Student: Which surface of the target, a bacterial four helix bundle protein, does this minibinder cover?

Target sequence: MSGFKRFEDIQAWQLGRELTRRVYEVTREGAFSRDFGLRDQIQRAAVSITSNIAEGFERRSPAEFARFLLIARGSSGEVRSQLYAALDLGYIDRETFDELSRLASRISGATGALAHHNRNRTGRVSEDESDLYLVPGTPYPTTE

Starting binder: SRDEEEMRFLYRMFRRARRTRDDEDINFIQGKIQFMLMDAERDGNPALARAVRDLRDRFNREFLGR

In silico complex, binder last:
């Protein structure tokens, strides 16, 4: 198993919960609250992060968990993309954009780490190049 | 050994996070450190646990100011 007793103890889930709270906070005020399309999309993407982490965890399979963590990671990228739209439309200021984008990036790293870890525990993916996309800064060969 | 390979991977990711300072990179290595330490302690692998704790301490000093 993942070594966690409950999904609530997983950092990636906790960060996703915080991002969801912040997304609802910024989308319920002003012009953002009246853009039903973007508001609904970013709210749905944020909720999807915690939902997929929780569902993957409850499947009680490292391979399944890794799969759902990748879906959650994709949802964090969706939120980060939509924050650009919110910034461009003037719905959030630069400070808010920076804070929420950093939180989304932290979620991406945390979900990637946990997915990578769960794949490595199966023993099938530790040497396999197919998992390189889970590791930040790939592809090669940028040295530094 | 597998433990040595995993530690080399962790140090490579640590060096990347130091270089980039990107939140994704930082949280990736932070997560990997956490999960490997949990496994090493659960599985009774004290040599690996010591090595990972040393890297965790370096991570905390570098990124958390501790």
């Amino acid at each position: 198993m993942s070594g966690f007793k409950r999904f609530e103890d997983i950092q990636a889930w906790q960060l996703g919960r915080e991002l969801t709270r912040r997304v609802y906070e910024v989308t319920r005020e002003g012009a953002f609250s009246r853009d039903f399309g973007l508001r609904d999309q970013i709210q749905r993407a944020a909720v999807s992060i915690t939902s997929n982490i929780a569902e993957g965890f409850e499947r009680r399979s490292p391979a399944e968990f890794a799969r759902f963590l990748l879906i959650a990671r994709g949802s964090s990228g969706e939120v980060r993309s939509q924050l650009y739209a919110a910034l461009d439309l003037g719905y959030i200021d630069r400070e808010t954009f920076d804070e929420l984008s950093r939180l989304a990036s932290r979620i991406s790293g945390a979900t990637g780490a946990l997915a990578h870890h769960n794949r490595n525990r199966t023993g099938r993916v530790s040497e396999d190049e197919s998992d390189l996309y889970l590791v930040p800064g790939t592809p090669y060969p940028t040295t530094e | 050994s597998r433990d040595e390979e995993e530690m080399r991977f962790l140090y490579r990711m640590f060096r990347r996070a130091r270089r980039t300072r990107d939140d994704e990179d930082i949280n990736f290595i932070q997560g990997k450190i956490q999960f490997m330490l949990m496994d090493a302690e659960r599985d009774g692998n004290p040599a690996l646990a010591r090595a990972v704790r040393d890297l965790r301490d370096r991570f905390n000093r570098e990124f958390l100011g501790r």

Tutor: Mainly one helical face, from target Arg102 to Arg121, with small residues in the middle and basic ones at both ends, plus nearby Phe4 and a loop around Pro136. The binder's second helix lies along it. All structures and binding outcomes here are computed predictions, not measurements.

Student: Each trial mutates the incumbent, the best binder so far, and the contact partners we name belong to the target. What happens with D23P, where Asp23 packs against Arg102 and Arg106 and forms a salt bridge with Arg102?

Tutor: It gives a predicted loss, with no reliable pose. Proline removes the charge and constrains the backbone; either could matter.

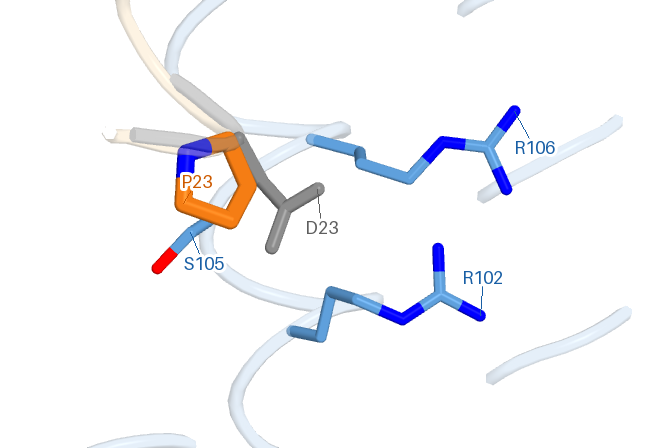
D23P beside target Arg102, Ser105 and Arg106, with the old side chain gray, the new one orange and target residues blue. Here and below, any dashes link polar atoms that lie close in one sampled model; the text goes by what most predictions agree on, which may be fewer bonds.

Student: What about D25E, G31L, K32E and F35V? Asp25 grazes Pro136, and Gly31 grazes Ala113. Lys32 lies on Ala113 and hydrogen-bonds to His116 and His117, while Phe35 contacts Phe4, Ala113, Leu114 and His117.

Tutor: The predicted loss is large, and the binder cannot be placed with confidence. Reversing a charge and shrinking a hydrophobic anchor are plausible causes, but their effects are entangled.

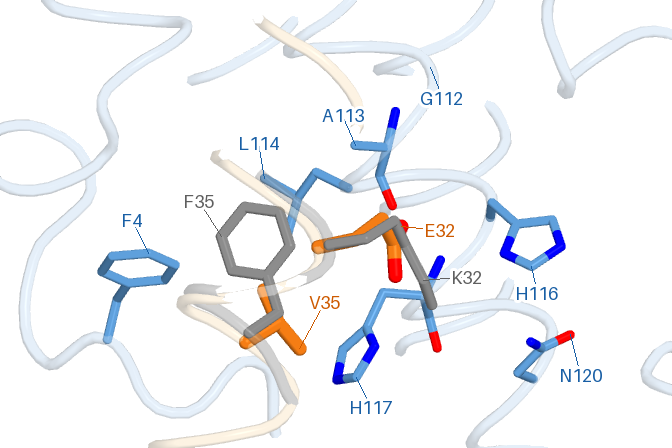
F35V and K32E overlaid on the earlier pose, near target Phe4, Leu114, His116 and His117.

Student: And F9R, R19L, K32H and F35I? Phe9 rests on His116 and Val135, Arg19 has no lasting contact, and Lys32 and Phe35 sit as before.

Tutor: Far inferior by the score, again without a dependable pose. Three contacting side chains change together, so none can be singled out.

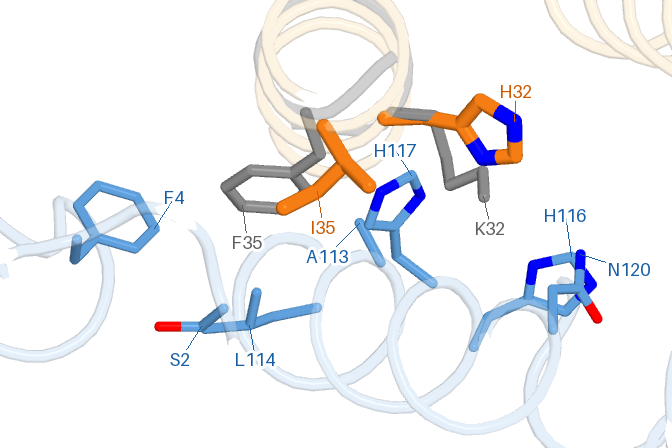
F35I and K32H overlaid on the earlier pose, near target Phe4, Leu114, His116 and His117.

Student: How does F35L fare alone, replacing the ring that meets Phe4, Ala113, Leu114 and His117?

Tutor: It brings a large predicted gain and becomes the incumbent. Leu35 keeps Phe4, Leu114 and His117 but gives up Ala113. A smaller, more flexible hydrophobic side chain probably fits this patch better than the ring.

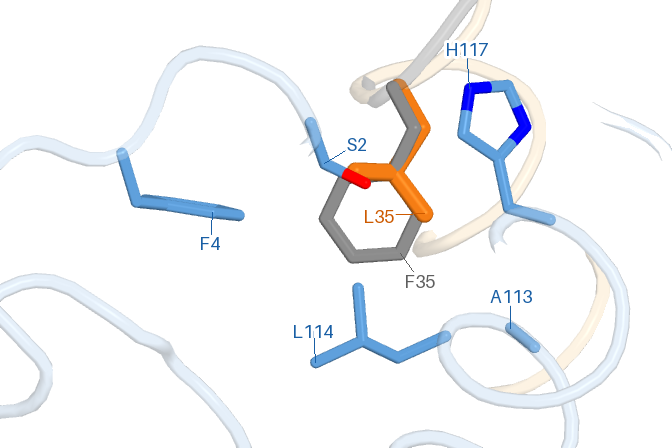
F35L among target Phe4, Ala113, Leu114 and His117.

Student: Next come E5R, N27A and K32Y. Glu5 has no stable partner, Asn27 lies against Arg106 and Gly109, and Lys32 reaches Ala113 and both histidines.

Tutor: This variant is superior by the score, and all three mutations carry forward. Tyr32 covers Ala113, His116 and His117 and hydrogen-bonds to Asn120, as binder Glu6 now does too. Ala27 keeps the same neighbors, and Arg5 brushes Val125. Binder Asp23 lets go of Arg106, and binder Phe28 of His116. A ring with a polar tip may suit the histidine patch, though the credit cannot be divided.

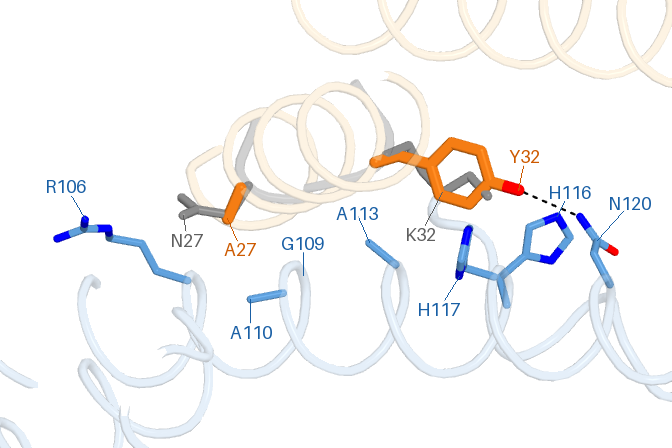
K32Y and N27A along target Arg106, Gly109, Ala113, His116, His117 and Asn120.

Student: What does Y11H do, given that Tyr11 makes no regular target contact?

Tutor: The prediction is essentially unchanged, so the incumbent stays. His11 finds no partner either, which likely explains the tolerance.

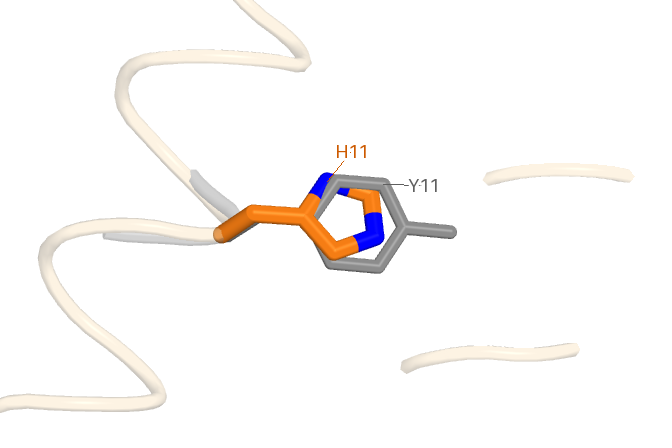
Y11H, with no target residue near enough to draw.

Student: What of D23F, E24A and A27G? Asp23 touches Arg102, and Ala27 touches Arg106 and Gly109. Glu24 forms a salt bridge with Arg73, packs against Ser105 and Ser108, and hydrogen-bonds to Ser108.

Tutor: A large predicted loss follows. Phe23 lies against Arg102 and Arg106, Ala24 meets only Pro136, and Gly27 hardly reaches the target. New contacts from binder Gln30 and Gln34 do not compensate. Removing two acids from a basic region probably hurts, and glycine may weaken the helix.

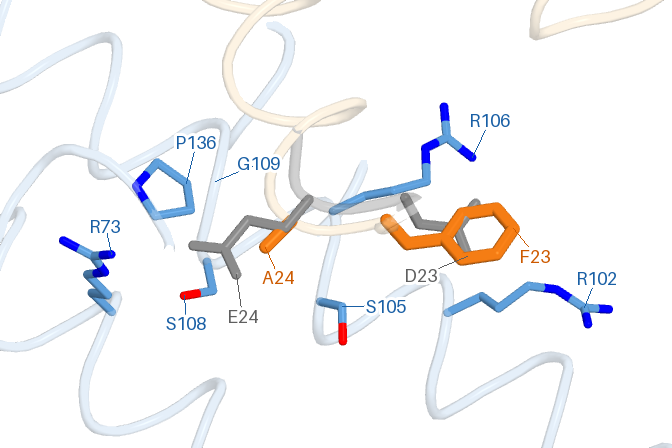
E24A and D23F near target Arg73, Arg102, Arg106, Ser108 and Pro136.

Student: And R16K, where Arg16 leans on Pro136?

Tutor: It is level by the score and is not kept. Lys16 hydrogen-bonds to the backbone of Pro136, so either long, basic side chain seems to serve.

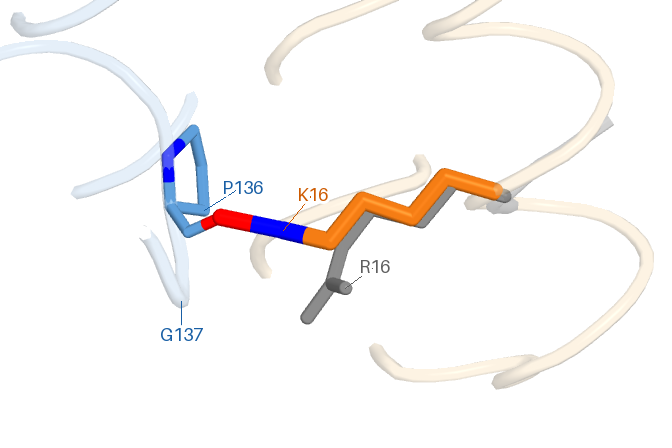
R16K beside target Pro136 and Gly137.

Student: Consider E6L, F9E, L35I and M38F. Glu6 bonds to Asn120, and Phe9 contacts His116 and Val135. Leu35 meets Phe4, Leu114 and His117, and Met38 covers Gly3 and Phe4.

Tutor: Together they are far inferior by the score. Leu6 loses Asn120, Glu9 hydrogen-bonds to His116 but leaves Val135, and Phe38 keeps its predecessor's partners. Ile35 no longer reaches Phe4, perhaps because it branches nearer the backbone than leucine. That is only one candidate cause.

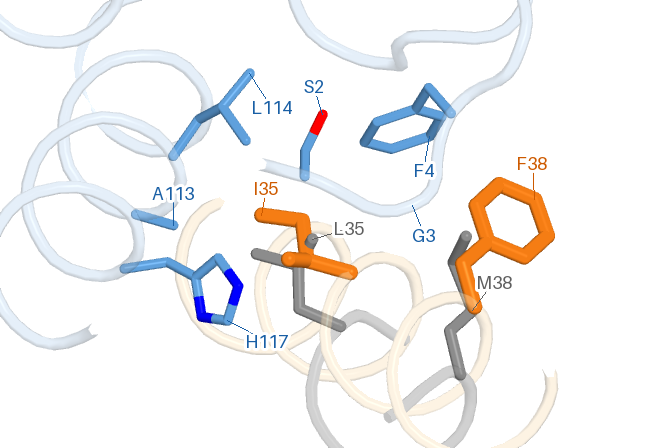
L35I and M38F near target Gly3, Phe4, Leu114 and His117.

Student: How about M13S, D23R, E24L and R42T? Met13 lies on Val135 and Pro136, and Arg42 sits near the like-charged Arg121. Asp23 faces Arg102, and Glu24 engages Arg73 and the two serines.

Tutor: The model predicts a large loss and settles on no clear pose. Any relief of repulsion near Arg121 may be outweighed by removing both acids and pointing an arginine at Arg102.

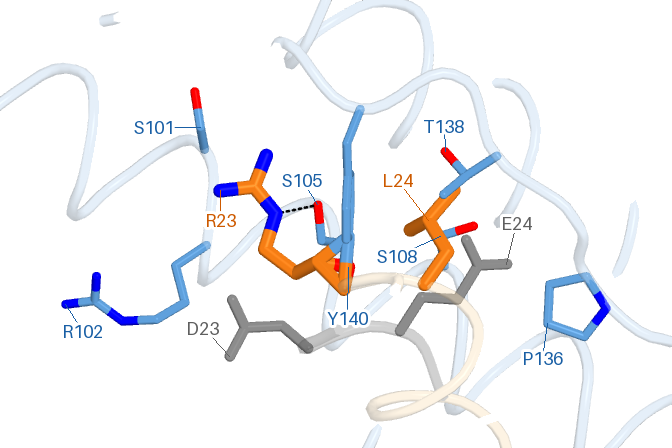
E24L and D23R near target Arg102, Ser105, Ser108 and Pro136.

Student: Then R2Q, F9A, D25G and G31I? Phe9 contacts His116 and Val135, while Arg2, Asp25 and Gly31 just skim Asn120, Pro136 and Ala113, respectively.

Tutor: The score holds about steady, and the incumbent remains. The pose shifts: Gln2 meets Val125, Ala9 meets Leu132, Gly25 has no partner, and Ile31 packs against Gln11, Ala110 and Ala113. Binder Arg12 gains a salt bridge to Glu129. The ring at binder position 9 is dispensable in this combination, possibly because new contacts offset its removal.

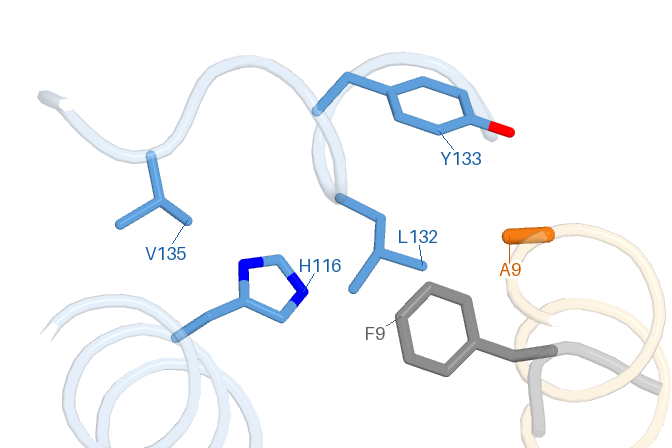
F9A near target His116, Leu132, Tyr133 and Val135.

Student: What comes of F9S, F28L, Y32Q and L35Q? Phe28 spans Gly109, Gly112, Ala113, Val135 and Pro136. Phe9, Tyr32 and Leu35 surround the histidines, with Leu35 also reaching Phe4 and Leu114.

Tutor: A large predicted loss, with no trustworthy placement. Three rings go and a hydrophobic anchor turns polar, which likely strips away much of the buried surface.

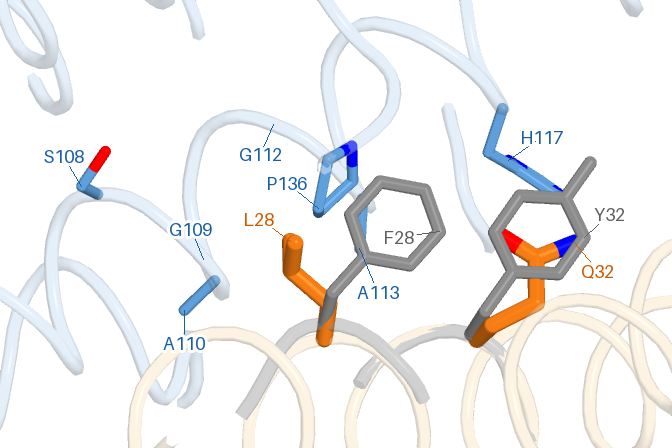
F28L and Y32Q overlaid on the earlier pose, near target Gly109, Gly112, Ala113 and His117.

Student: And E6Y, F9K and E24D? Glu6 bonds to Asn120, Phe9 rests on His116 and Val135, and Glu24 holds Arg73, Ser105 and Ser108.

Tutor: This set scores far below the incumbent, and its pose is uncertain. Aspartate keeps the charge but may be too short for glutamate's partners. The other mutations could equally be responsible.

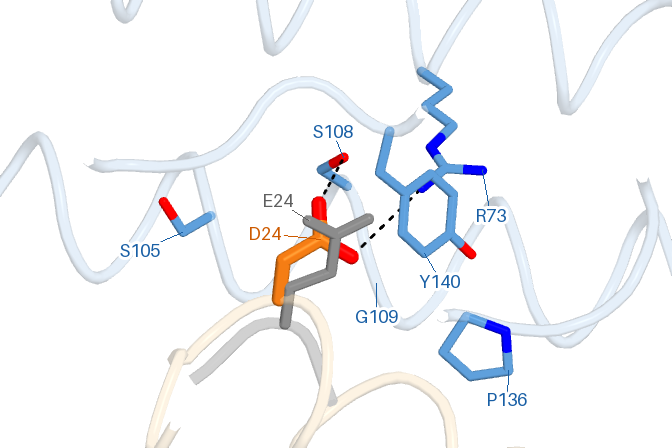
E24D near target Arg73, Ser105 and Ser108.

Student: What about R16K with R18A and M36L? Arg16 touches Pro136, whereas Arg18 and Met36 have no consistent partners.

Tutor: There is no appreciable predicted change, and none is adopted. Lys16 bonds to the Pro136 backbone and touches Gly137, Ala18 stays clear, and Leu36 brushes His117. These peripheral positions appear to accept the swaps.

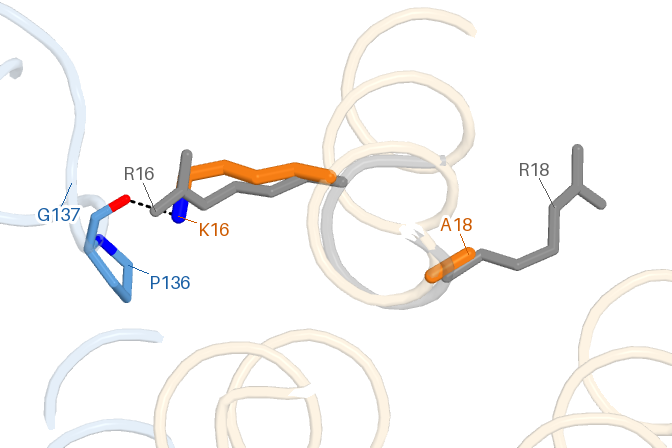
R16K and R18A, with target Pro136 and Gly137.

Student: Now take R5V, A27E, Y32W and L35Q. Arg5 grazes Val125, and Ala27 sits against Arg106 and Gly109. Tyr32 covers Ala113 and the histidines and bonds to Asn120, while Leu35 fills the patch by Phe4.

Tutor: The result is far inferior by the score, with no convincing pose. Glu27 and Trp32 may crowd the helical face, and Gln35 brings a polar group to a hydrophobic patch, but none is tested alone.

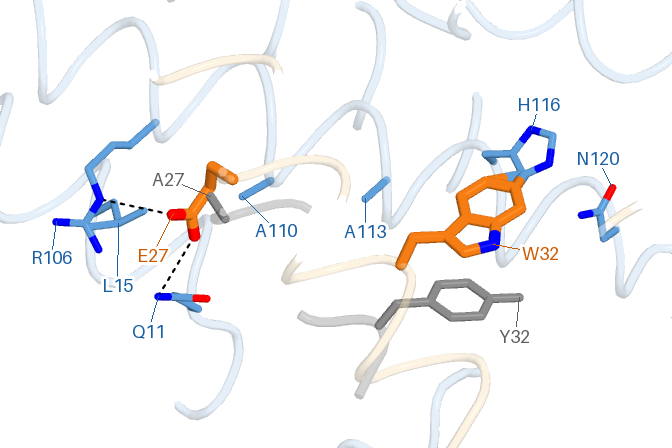
A27E and Y32W near target Arg106, Ala113, His116 and Asn120.

Student: How does R16Y fare, replacing the arginine against Pro136?

Tutor: It comes out as a predicted loss. Tyr16 contacts Gly137 instead. Since lysine is tolerated, this loop may prefer a flexible, positive side chain to a stiff ring.

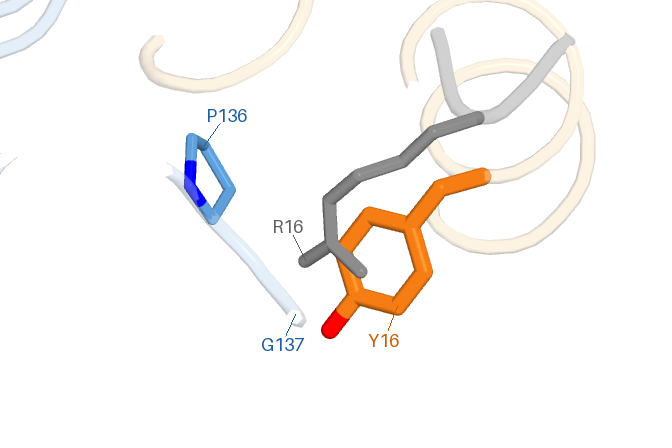
R16Y beside target Pro136 and Gly137.

Student: And D39E? Asp39 hydrogen-bonds to His117 and forms a salt bridge with Arg121.

Tutor: It is inferior by the score. Glu39 keeps both interactions, so the contacts do not explain the drop. Its extra length might make the same geometry harder to hold.

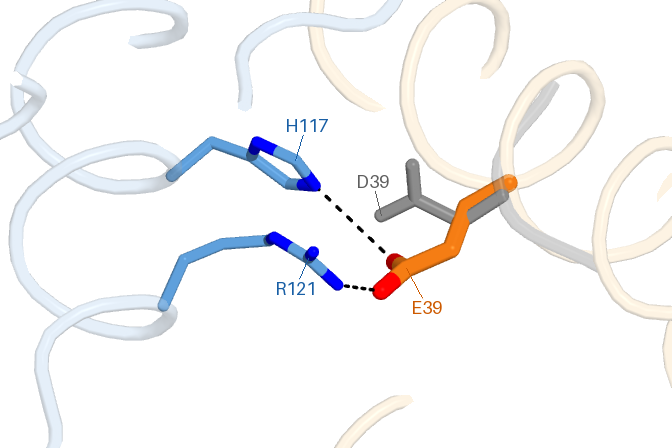
D39E beside target His117 and Arg121.

Student: What happens with R2Q, M13R, G31T and M36L? Arg2 skims Asn120, Met13 lies on Val135 and Pro136, Gly31 grazes Ala113, and Met36 has no fixed partner.

Tutor: They yield a predicted gain and form the new incumbent. Gln2 hydrogen-bonds to the backbone of Asn120, Thr31 packs against Ala110 and Ala113, and Leu36 brushes His117 and Arg121. Arg13 has no steady contact, and binder Phe9 and Phe28 leave the loop around Val135. Threonine may fill space that glycine leaves empty, though no mutation can claim the gain alone.

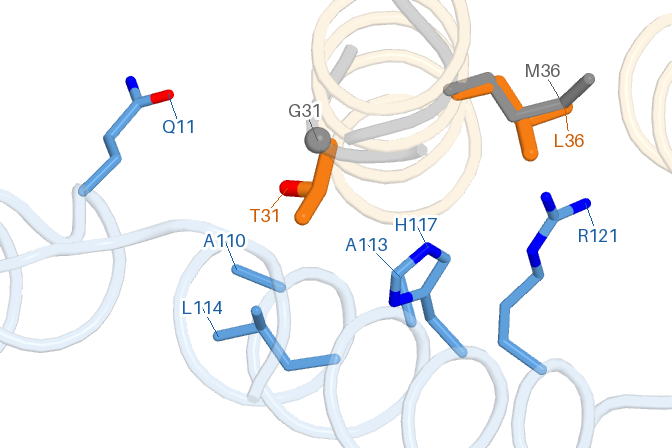
G31T and M36L near target Ala110, Ala113, His117 and Arg121.

Student: Which design is best overall, and what does this target want?

Tutor: That last incumbent, far superior to the start by the score, with a confidently predicted interface. It carries R2Q, E5R, M13R, N27A, G31T, K32Y, F35L and M36L.

Final binder: SQDEREMRFLYRRFRRARRTRDDEDIAFIQTYIQLLLMDAERDGNPALARAVRDLRDRFNREFLGR

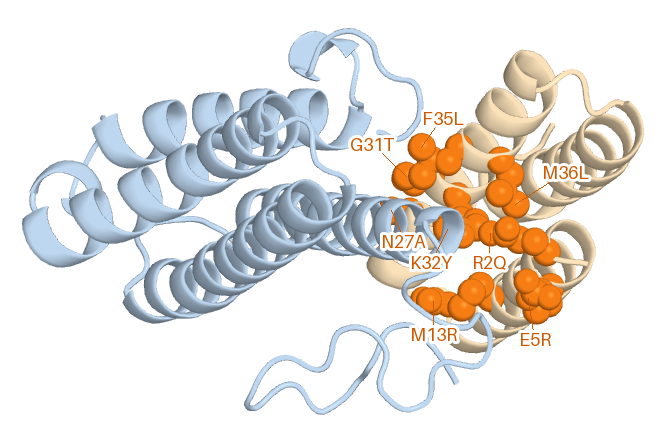
The final complex, with the target pale blue, the binder pale orange and side chains that differ from the start as orange spheres.

Tutor: The predictions favor a binder helix with a closely fitted, largely hydrophobic center. The clearest preference is leucine over phenylalanine at 35, against target Phe4, Leu114 and His117. Evidence from combined mutations supports small Ala27 and Thr31 against the helical face, Phe28 over target Gly109 and Gly112, and Tyr32 across the histidines.

Acids flank that center: binder Asp23 and Glu24 toward target Arg102 and Ser108, and Asp39, in preference to glutamate, at target His117 and Arg121. Binder Gln2 and Glu6 offer hydrogen bonds to target Asn120.

The predictions argue against proline at binder position 23 and tyrosine at 16. Less certainly, since these appear only alongside other mutations, they discourage replacing Glu24 or putting valine, isoleucine or glutamine at 35.